# A minibinder on the helices of a short-chain dehydrogenase

Let's begin with an arginine. It sat on a helix of our target, a short-chain dehydrogenase from Gammaproteobacteria, carrying a positive charge amid an alanine, a leucine and a cysteine. Across that surface lay a minibinder of 93 residues.

Here is the target: MKKLTPDPPYKKPAPYPENRFKPLTSNCDDMPTLFVDTQAPLDVLISAAKYRIEAVTQVLENLAMRGTIECESFILSDFALLCAISLRDGCDVLEVVERRLRPQPHAVLVA

And here is the starting binder: SSEEEVERAIRELAALLRDPDATREEAADALQRVIDAMYRYLEENDLSDRELARLATRVAELLAIFLRRFGDVEKGAEAIRVMMVIFSPFSNR

A model of the two together, with the target as the first chain:
Amino acid sequence: MKKLTPDPPYKKPAPYPENRFKPLTSNCDDMPTLFVDTQAPLDVLISAAKYRIEAVTQVLENLAMRGTIECESFILSDFALLCAISLRDGCDVLEVVERRLRPQPHAVLVA
Amino acid sequence: SSEEEVERAIRELAALLRDPDATREEAADALQRVIDAMYRYLEENDLSDRELARLATRVAELLAIFLRRFGDVEKGAEAIRVMMVIFSPFSNR
């Protein structure tokens, strides 16, 4: 193994404020492409999380009402994967909501 | 504790799903242990919405692998019905 240490030219822009956009954990690559806007209004964040989780709940409820599931296993597998992705994204959004609602000692003001 | 039991069951299922020599019966038995541990965990604990969603996420990811590899639709459907039970308190909030 040999060392080559060329100094790369720096050229990175400052694309956005740090910590505003938190990567979703559903990214399948080290370079994240999907993010949660942690400064969005709380009601919008809550709605986005509920939308994703309730979609899964609705489909699961519809399947549970059937006596048997007659489909090929790879279809049911793909369905489970879709559920997992939606649930993971919903969970990531809820984590942002919960952190913003958690009492923070750094926000101490003269009472 | 029931939390440690569900974590152990999930890890055992995940390890079997990575083992190329695992049989369908072994994996189905491990999935059943996850189901049973989940019921006890939910009965003994009052989980937050995020904790419920995270648990369901982990189970759904393993279920997708299980179904792809072994094709056990009946056991897979049983696991899906358990996930509906997990979400019942969430949808009633």

Every structure and binding outcome you will meet was predicted by a model, and none was measured in an assay.

That arginine was the target's R88, and it formed a salt bridge with binder E61. The binder's helix 3 ran along the target from S77 to E98, while helix 4 covered a neighbouring surface that included target I53 and L60. We will compare each mutant with the baseline, meaning the best design up to that point, on which the mutant was built.

## The nonpolar faces of helices 3 and 4, and the loop beyond

What A77→L did to predicted binding, relative to the starting design, was reduce it. Binder A77, on helix 4, only grazed target I69 and L76, whereas leucine settled against both, and binder I80 picked up target L63. These contacts don't explain the loss, but they remind us that more packing need not make a better design.

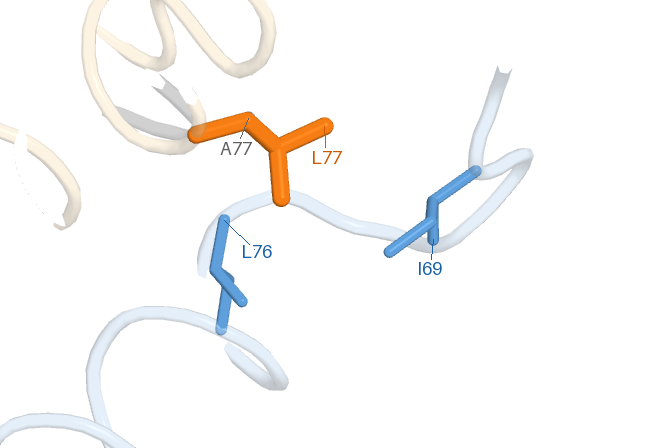
The A77→L mutation, with the old side chain in gray, the new one in orange, and target I69 and L76 in blue. Only one of the repeated predictions is pictured each time, with dashes for its possible hydrogen bonds; the text follows the consensus of the predictions, so the two can differ.

The model said A53→V strengthened the interface, and this mutant became the baseline. On helix 3, the alanine had rested against target C91 alone. Valine kept that contact and reached target I53 and L87 as well. Its extra methyl groups probably filled nonpolar space that alanine had left open.

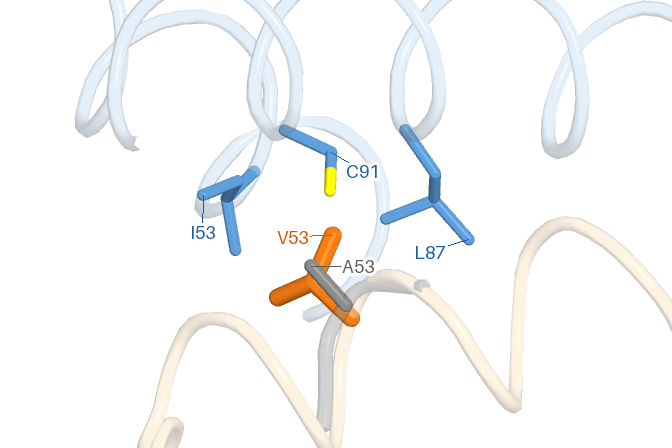
Binder A53→V beside target I53, L87 and C91.

The M84→A mutation boosted predicted affinity, so it was carried forward with V53. Both methionine and alanine at this helix 4 position lay against target L60. The gains appeared elsewhere: binder I80 met target L63, and binder F90 met target T57. My reading is that removing a long, flexible side chain let its neighbours settle closer.

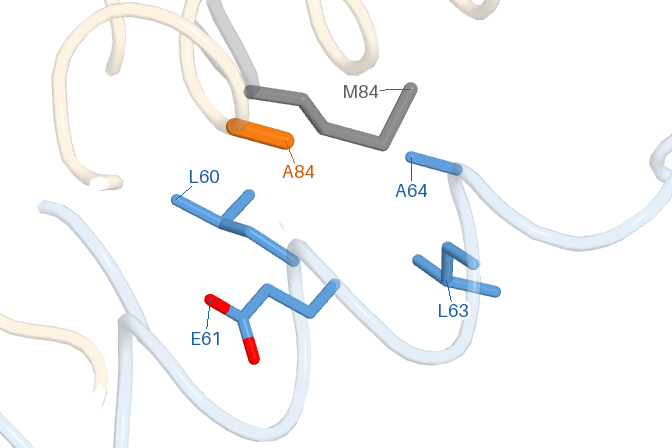
Binder M84→A with target L60, E61, L63 and A64.

What N92→R did to computed binding was essentially nothing, and the baseline kept its asparagine. In the loop after helix 4, N92 had brushed target E54 and Q58. Arginine leaned on E54 but formed no salt bridge, despite the opposite charges, and binder F87 lost touch with target L60. The gain and the loss may have cancelled.

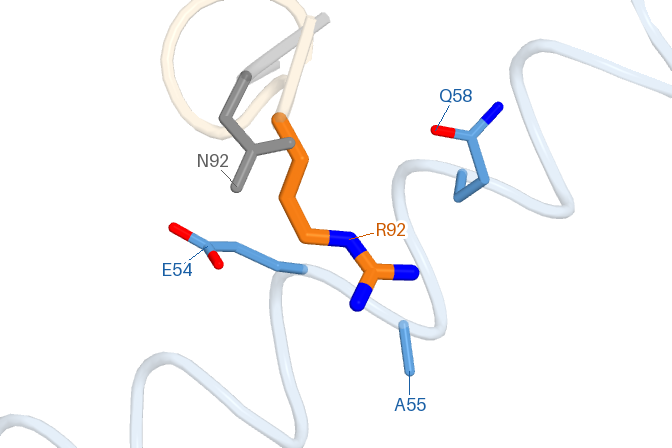
Binder N92→R near target E54, A55 and Q58.

According to the model, F87→W weakened the interface. The phenylalanine, on helix 4, had touched target T57, L60 and L87. Tryptophan traded L60 for target I53 and added a hydrogen bond to target T57. Meanwhile, binder M83 left target L60, binder R54 left target C91, and the binder's own T57 lost its hydrogen bond to the backbone of target R88. The larger ring may have nudged both helices out of place.

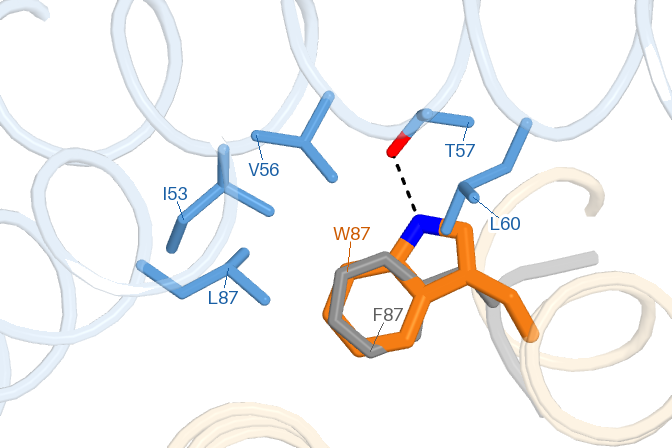
Binder F87→W among target I53, V56, T57, L60 and L87.

## The charged residues of helix 3 and the patch under helix 4

The R50→M mutation compromised predicted affinity. Binder R50, on helix 3, had stretched along target C91, L94, E95 and E98, forming a salt bridge with E98. Methionine held on to just L94 and E95, and binder T57 lost its hydrogen bond. A long nonpolar side chain can imitate arginine's stem, but this acidic patch seemed to favor the charged tip too.

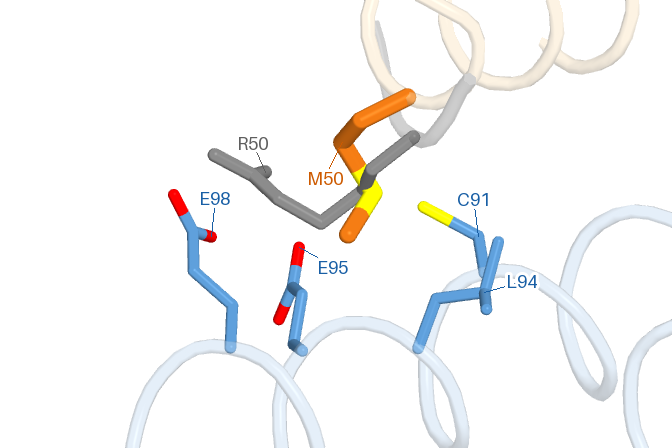
Binder R50→M facing target C91, L94, E95 and E98.

The effect of E61→V on modelled binding was to reduce it sharply. In the middle of helix 3, the glutamate had lain against target A84 and paired with R88. Valine hardly reached A84 and offered the arginine no partner. Binder T57's hydrogen bond went too, as did binder R68's packing against target S77. Leaving R88 unpaired at the interface was probably much of the cost.

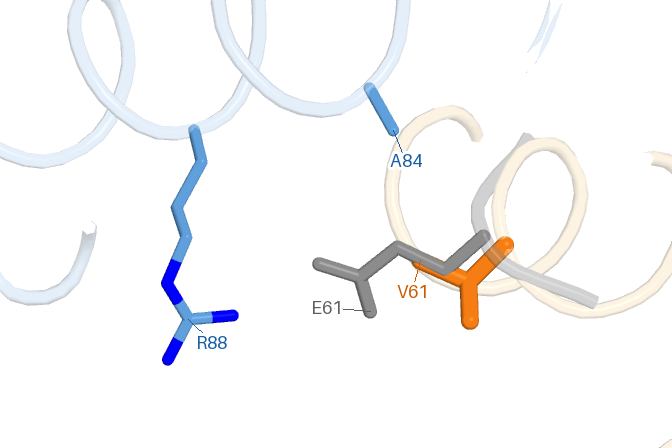
Binder E61→V opposite target A84 and R88.

The model said I80→W greatly weakened the interface. On helix 4, the isoleucine had nestled against target L63, L76 and F79. Tryptophan kept them all and added target L60, A80 and C83. But look across to helix 3, where binder T57 lost its hydrogen bond and R68 came off target S77. I suspect the big ring acted as a wedge, touching more while spoiling the wider fit.

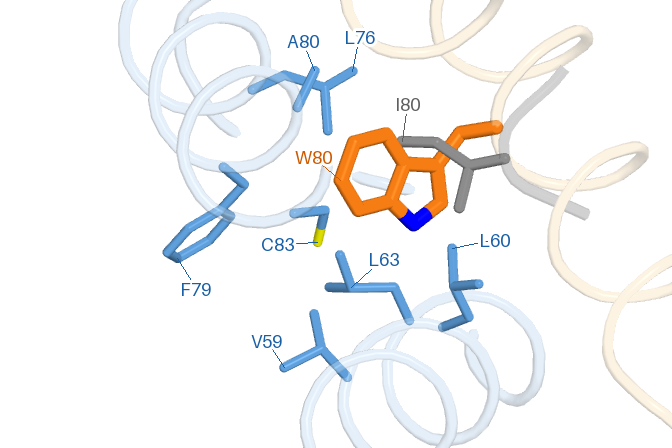
Binder I80→W among target L60, L63, L76, F79, A80 and C83.

The R50→Y mutation lowered predicted affinity. Tyrosine covered the same target residues as arginine, C91, L94, E95 and E98, but made no salt bridge. Binder T57's hydrogen bond shifted from the backbone of target R88 to that of L87. With the packing preserved, the missing positive charge was the likeliest cause, as it had been for methionine.

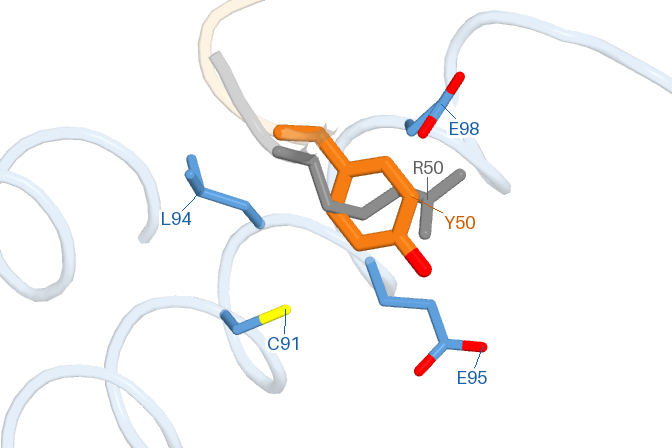
Binder R50→Y alongside target C91, L94, E95 and E98.

What R54→I did to computed binding was cut it severely. At this helix 3 position, both arginine and isoleucine touched target C91. The losses lay farther away, in binder T57's hydrogen bond, R68's packing against target S77 and F90's against target T57. Isoleucine branches right next to the backbone, and that shape may have been awkward here, though the local contact did not reveal a cause.

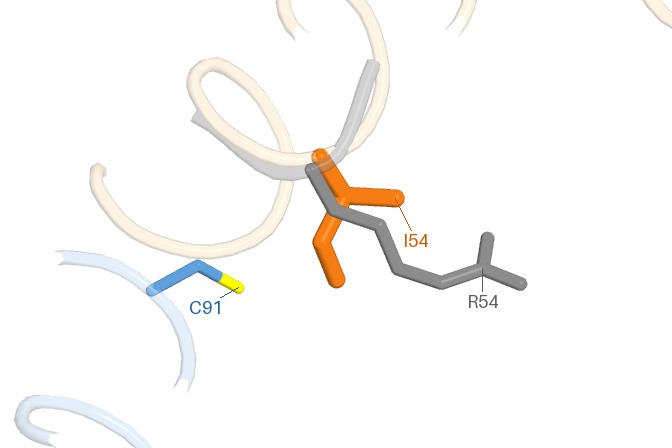
Binder R54→I next to target C91.

In the model, R50→D weakened the interface by a wide margin. Where arginine had reached out to target E98, the short aspartate only skimmed C91 and L94. The salt bridge disappeared, along with the same distant contacts that R54→I had lost. Aspartate also brought a negative charge toward target E95 and E98, so lost reach plus repulsion plausibly explained a larger penalty than either neutral replacement paid.

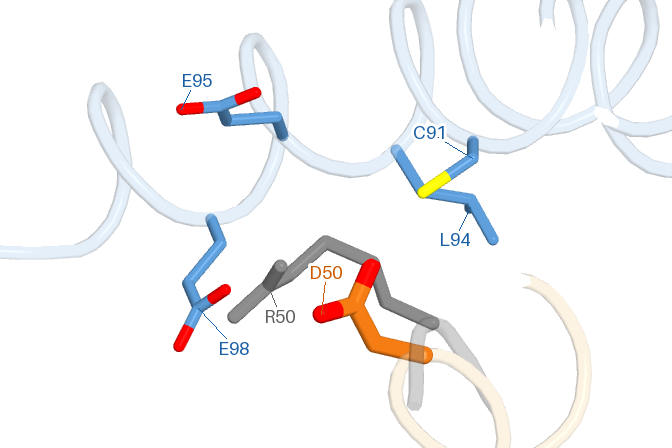
Binder R50→D with target C91, L94, E95 and E98.

The E61→S mutation badly compromised predicted affinity. Serine made only glancing contact with target A84 and R88, in place of glutamate's packing and salt bridge. Binder R54 came away from target C91, binder R68 came away from target S77, and binder T57 lost its hydrogen bond. Being polar was apparently no help in a side chain too short to engage the arginine.

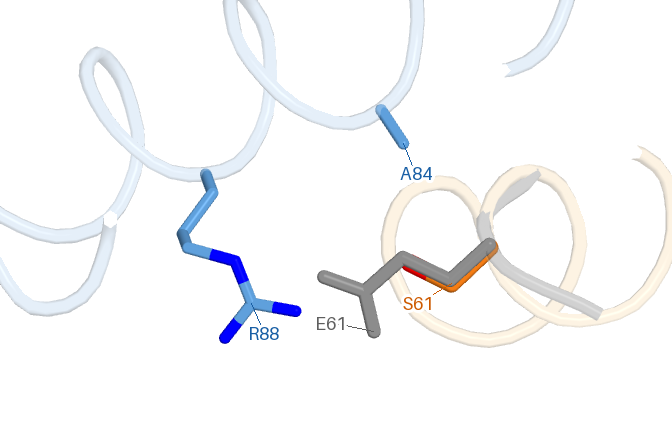
Binder E61→S across from target A84 and R88.

What E61→Q did to modelled binding was reduce it, though less than valine or serine had. Glutamine, about as long as glutamate, stayed against target A84 and replaced the salt bridge to R88 with a hydrogen bond. Binder F87 also gained target V56. The comparison suggested that reach and hydrogen bonding supplied part of glutamate's value, and that its charge added more.

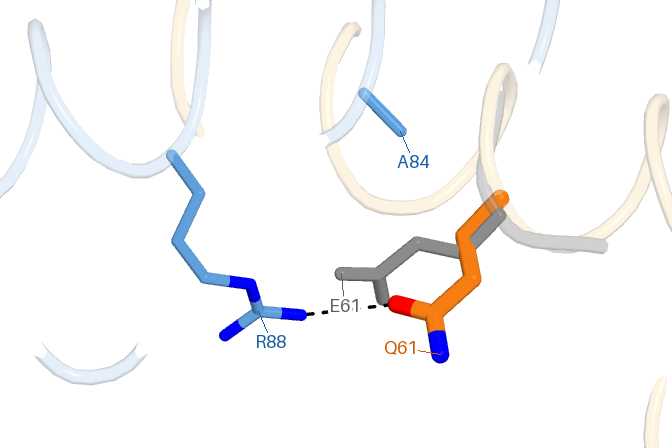
Binder E61→Q beside target A84 and R88.

The model said R54→L left the interface about as strong as before, so the baseline kept R54. Leucine touched target C91, just as arginine had, although binder T57 lost its hydrogen bond. This position therefore seemed not to need a charge. Leucine branches farther from the backbone than isoleucine and generally suits a helix better, which may be why these two isomers fared so differently.

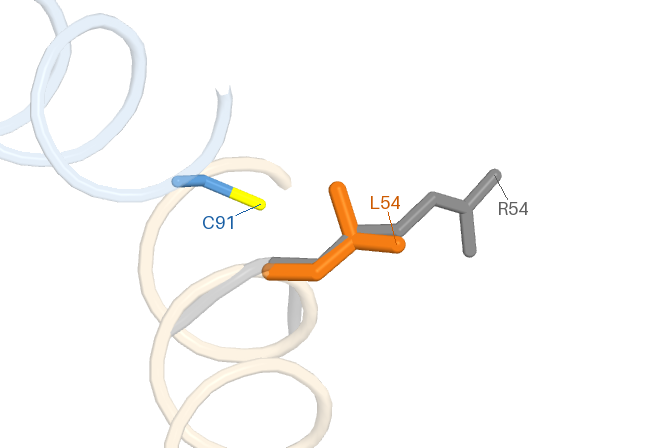
Binder R54→L with target C91.

## The far ends of helices 4 and 3

The F87→L mutation boosted predicted affinity, and it joined V53 and A84 in the baseline. Leucine, on helix 4, kept target T57 and L87 but gave up L60. Binder R54 also left target C91, and binder T57 lost its hydrogen bond, so the contacts alone don't account for the gain. Taken with the tryptophan result, it suggested that a smaller nonpolar side chain sat more comfortably here.

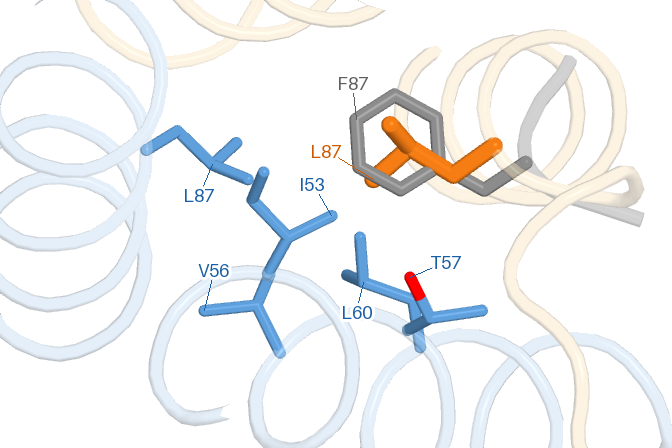
Binder F87→L amid target I53, V56, T57, L60 and L87.

Relative to that new baseline, R68→Q did essentially nothing to computed binding, and it was not kept. Near the end of helix 3, the arginine had rested on target S77 and formed a salt bridge with D78. Glutamine merely grazed S77. Unlike the bridges at binder positions 50 and 61, this one appeared dispensable, perhaps because water could readily satisfy the unpaired D78.

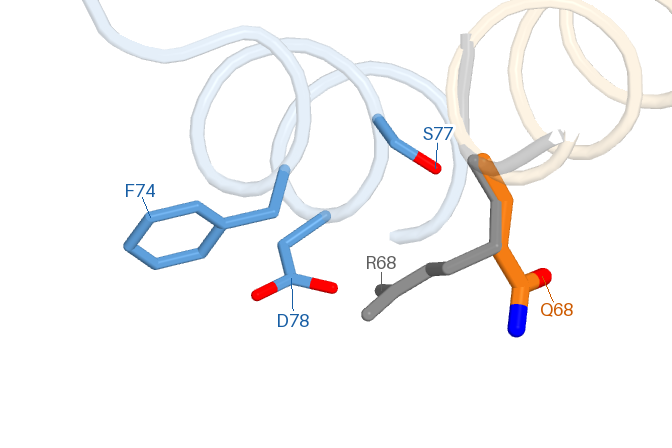
Binder R68→Q near target F74, S77 and D78.

By the model's account, L67→Y left the strength of the interface about the same, and the leucine stayed. On helix 3, L67 had touched target L76 and S77, and tyrosine extended that to S73. Binder R68 gained a hydrogen bond to target S77, binder V73 switched from target S73 to L76, and binder I80 lost L76. The ring seemed to redistribute contacts without net benefit.

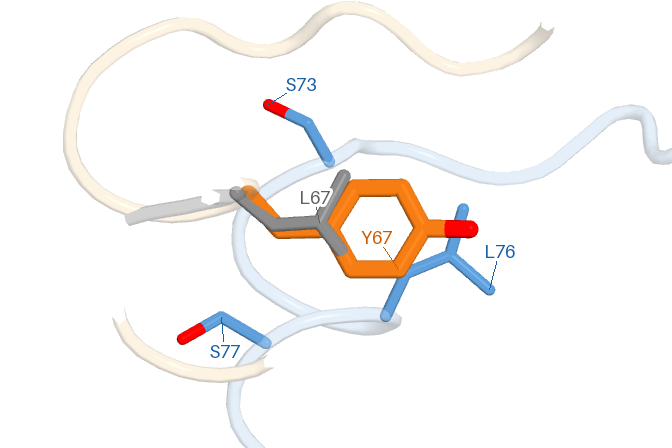
Binder L67→Y beside target S73, L76 and S77.

## The interface as a whole

The best design of the series carried A53→V + M84→A + F87→L. It was predicted to bind far better than the starting design, and the model was confident in its interface.

Here is its sequence: SSEEEVERAIRELAALLRDPDATREEAADALQRVIDAMYRYLEENDLSDRELVRLATRVAELLAIFLRRFGDVEKGAEAIRVMAVILSPFSNR

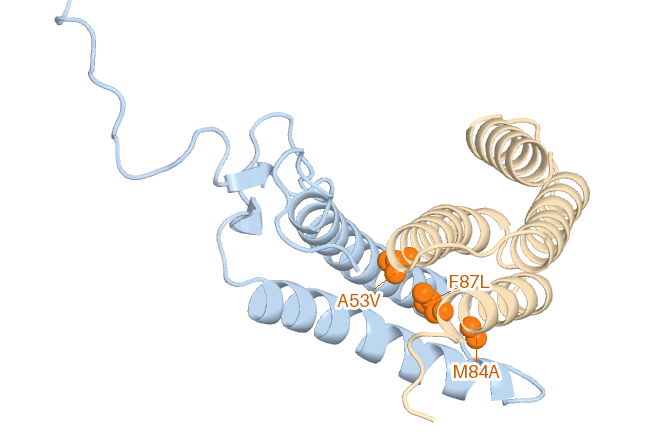
The whole final complex, with the target in pale blue, the binder in pale orange and the side chains that differ from the start as orange spheres.

So what did this target want from a binder? On helix 3, the predictions favored long side chains of complementary charge: glutamate at 61 for target R88, and arginine at 50 for the acidic patch around target E98. Between them, they preferred valine to alanine at 53, against target I53, L87 and C91. They were more relaxed about leucine at 54, tyrosine at 67 and glutamine at 68. Binder T57's hydrogen bond vanished in many poorer mutants, but the best design lacked it too, so it was no requirement.

On helix 4, the predictions favored nonpolar side chains of modest size: alanine at 77 by target I69, isoleucine at 80 against target L63 and L76, alanine at 84 over target L60, and leucine at 87 against target T57 and L87. They argued against neutralizing 50 or 61, reversing the charge at 50, placing isoleucine at 54, and adding bulk with leucine at 77 or tryptophan at 80 or 87, even when the bigger side chain touched more of the target.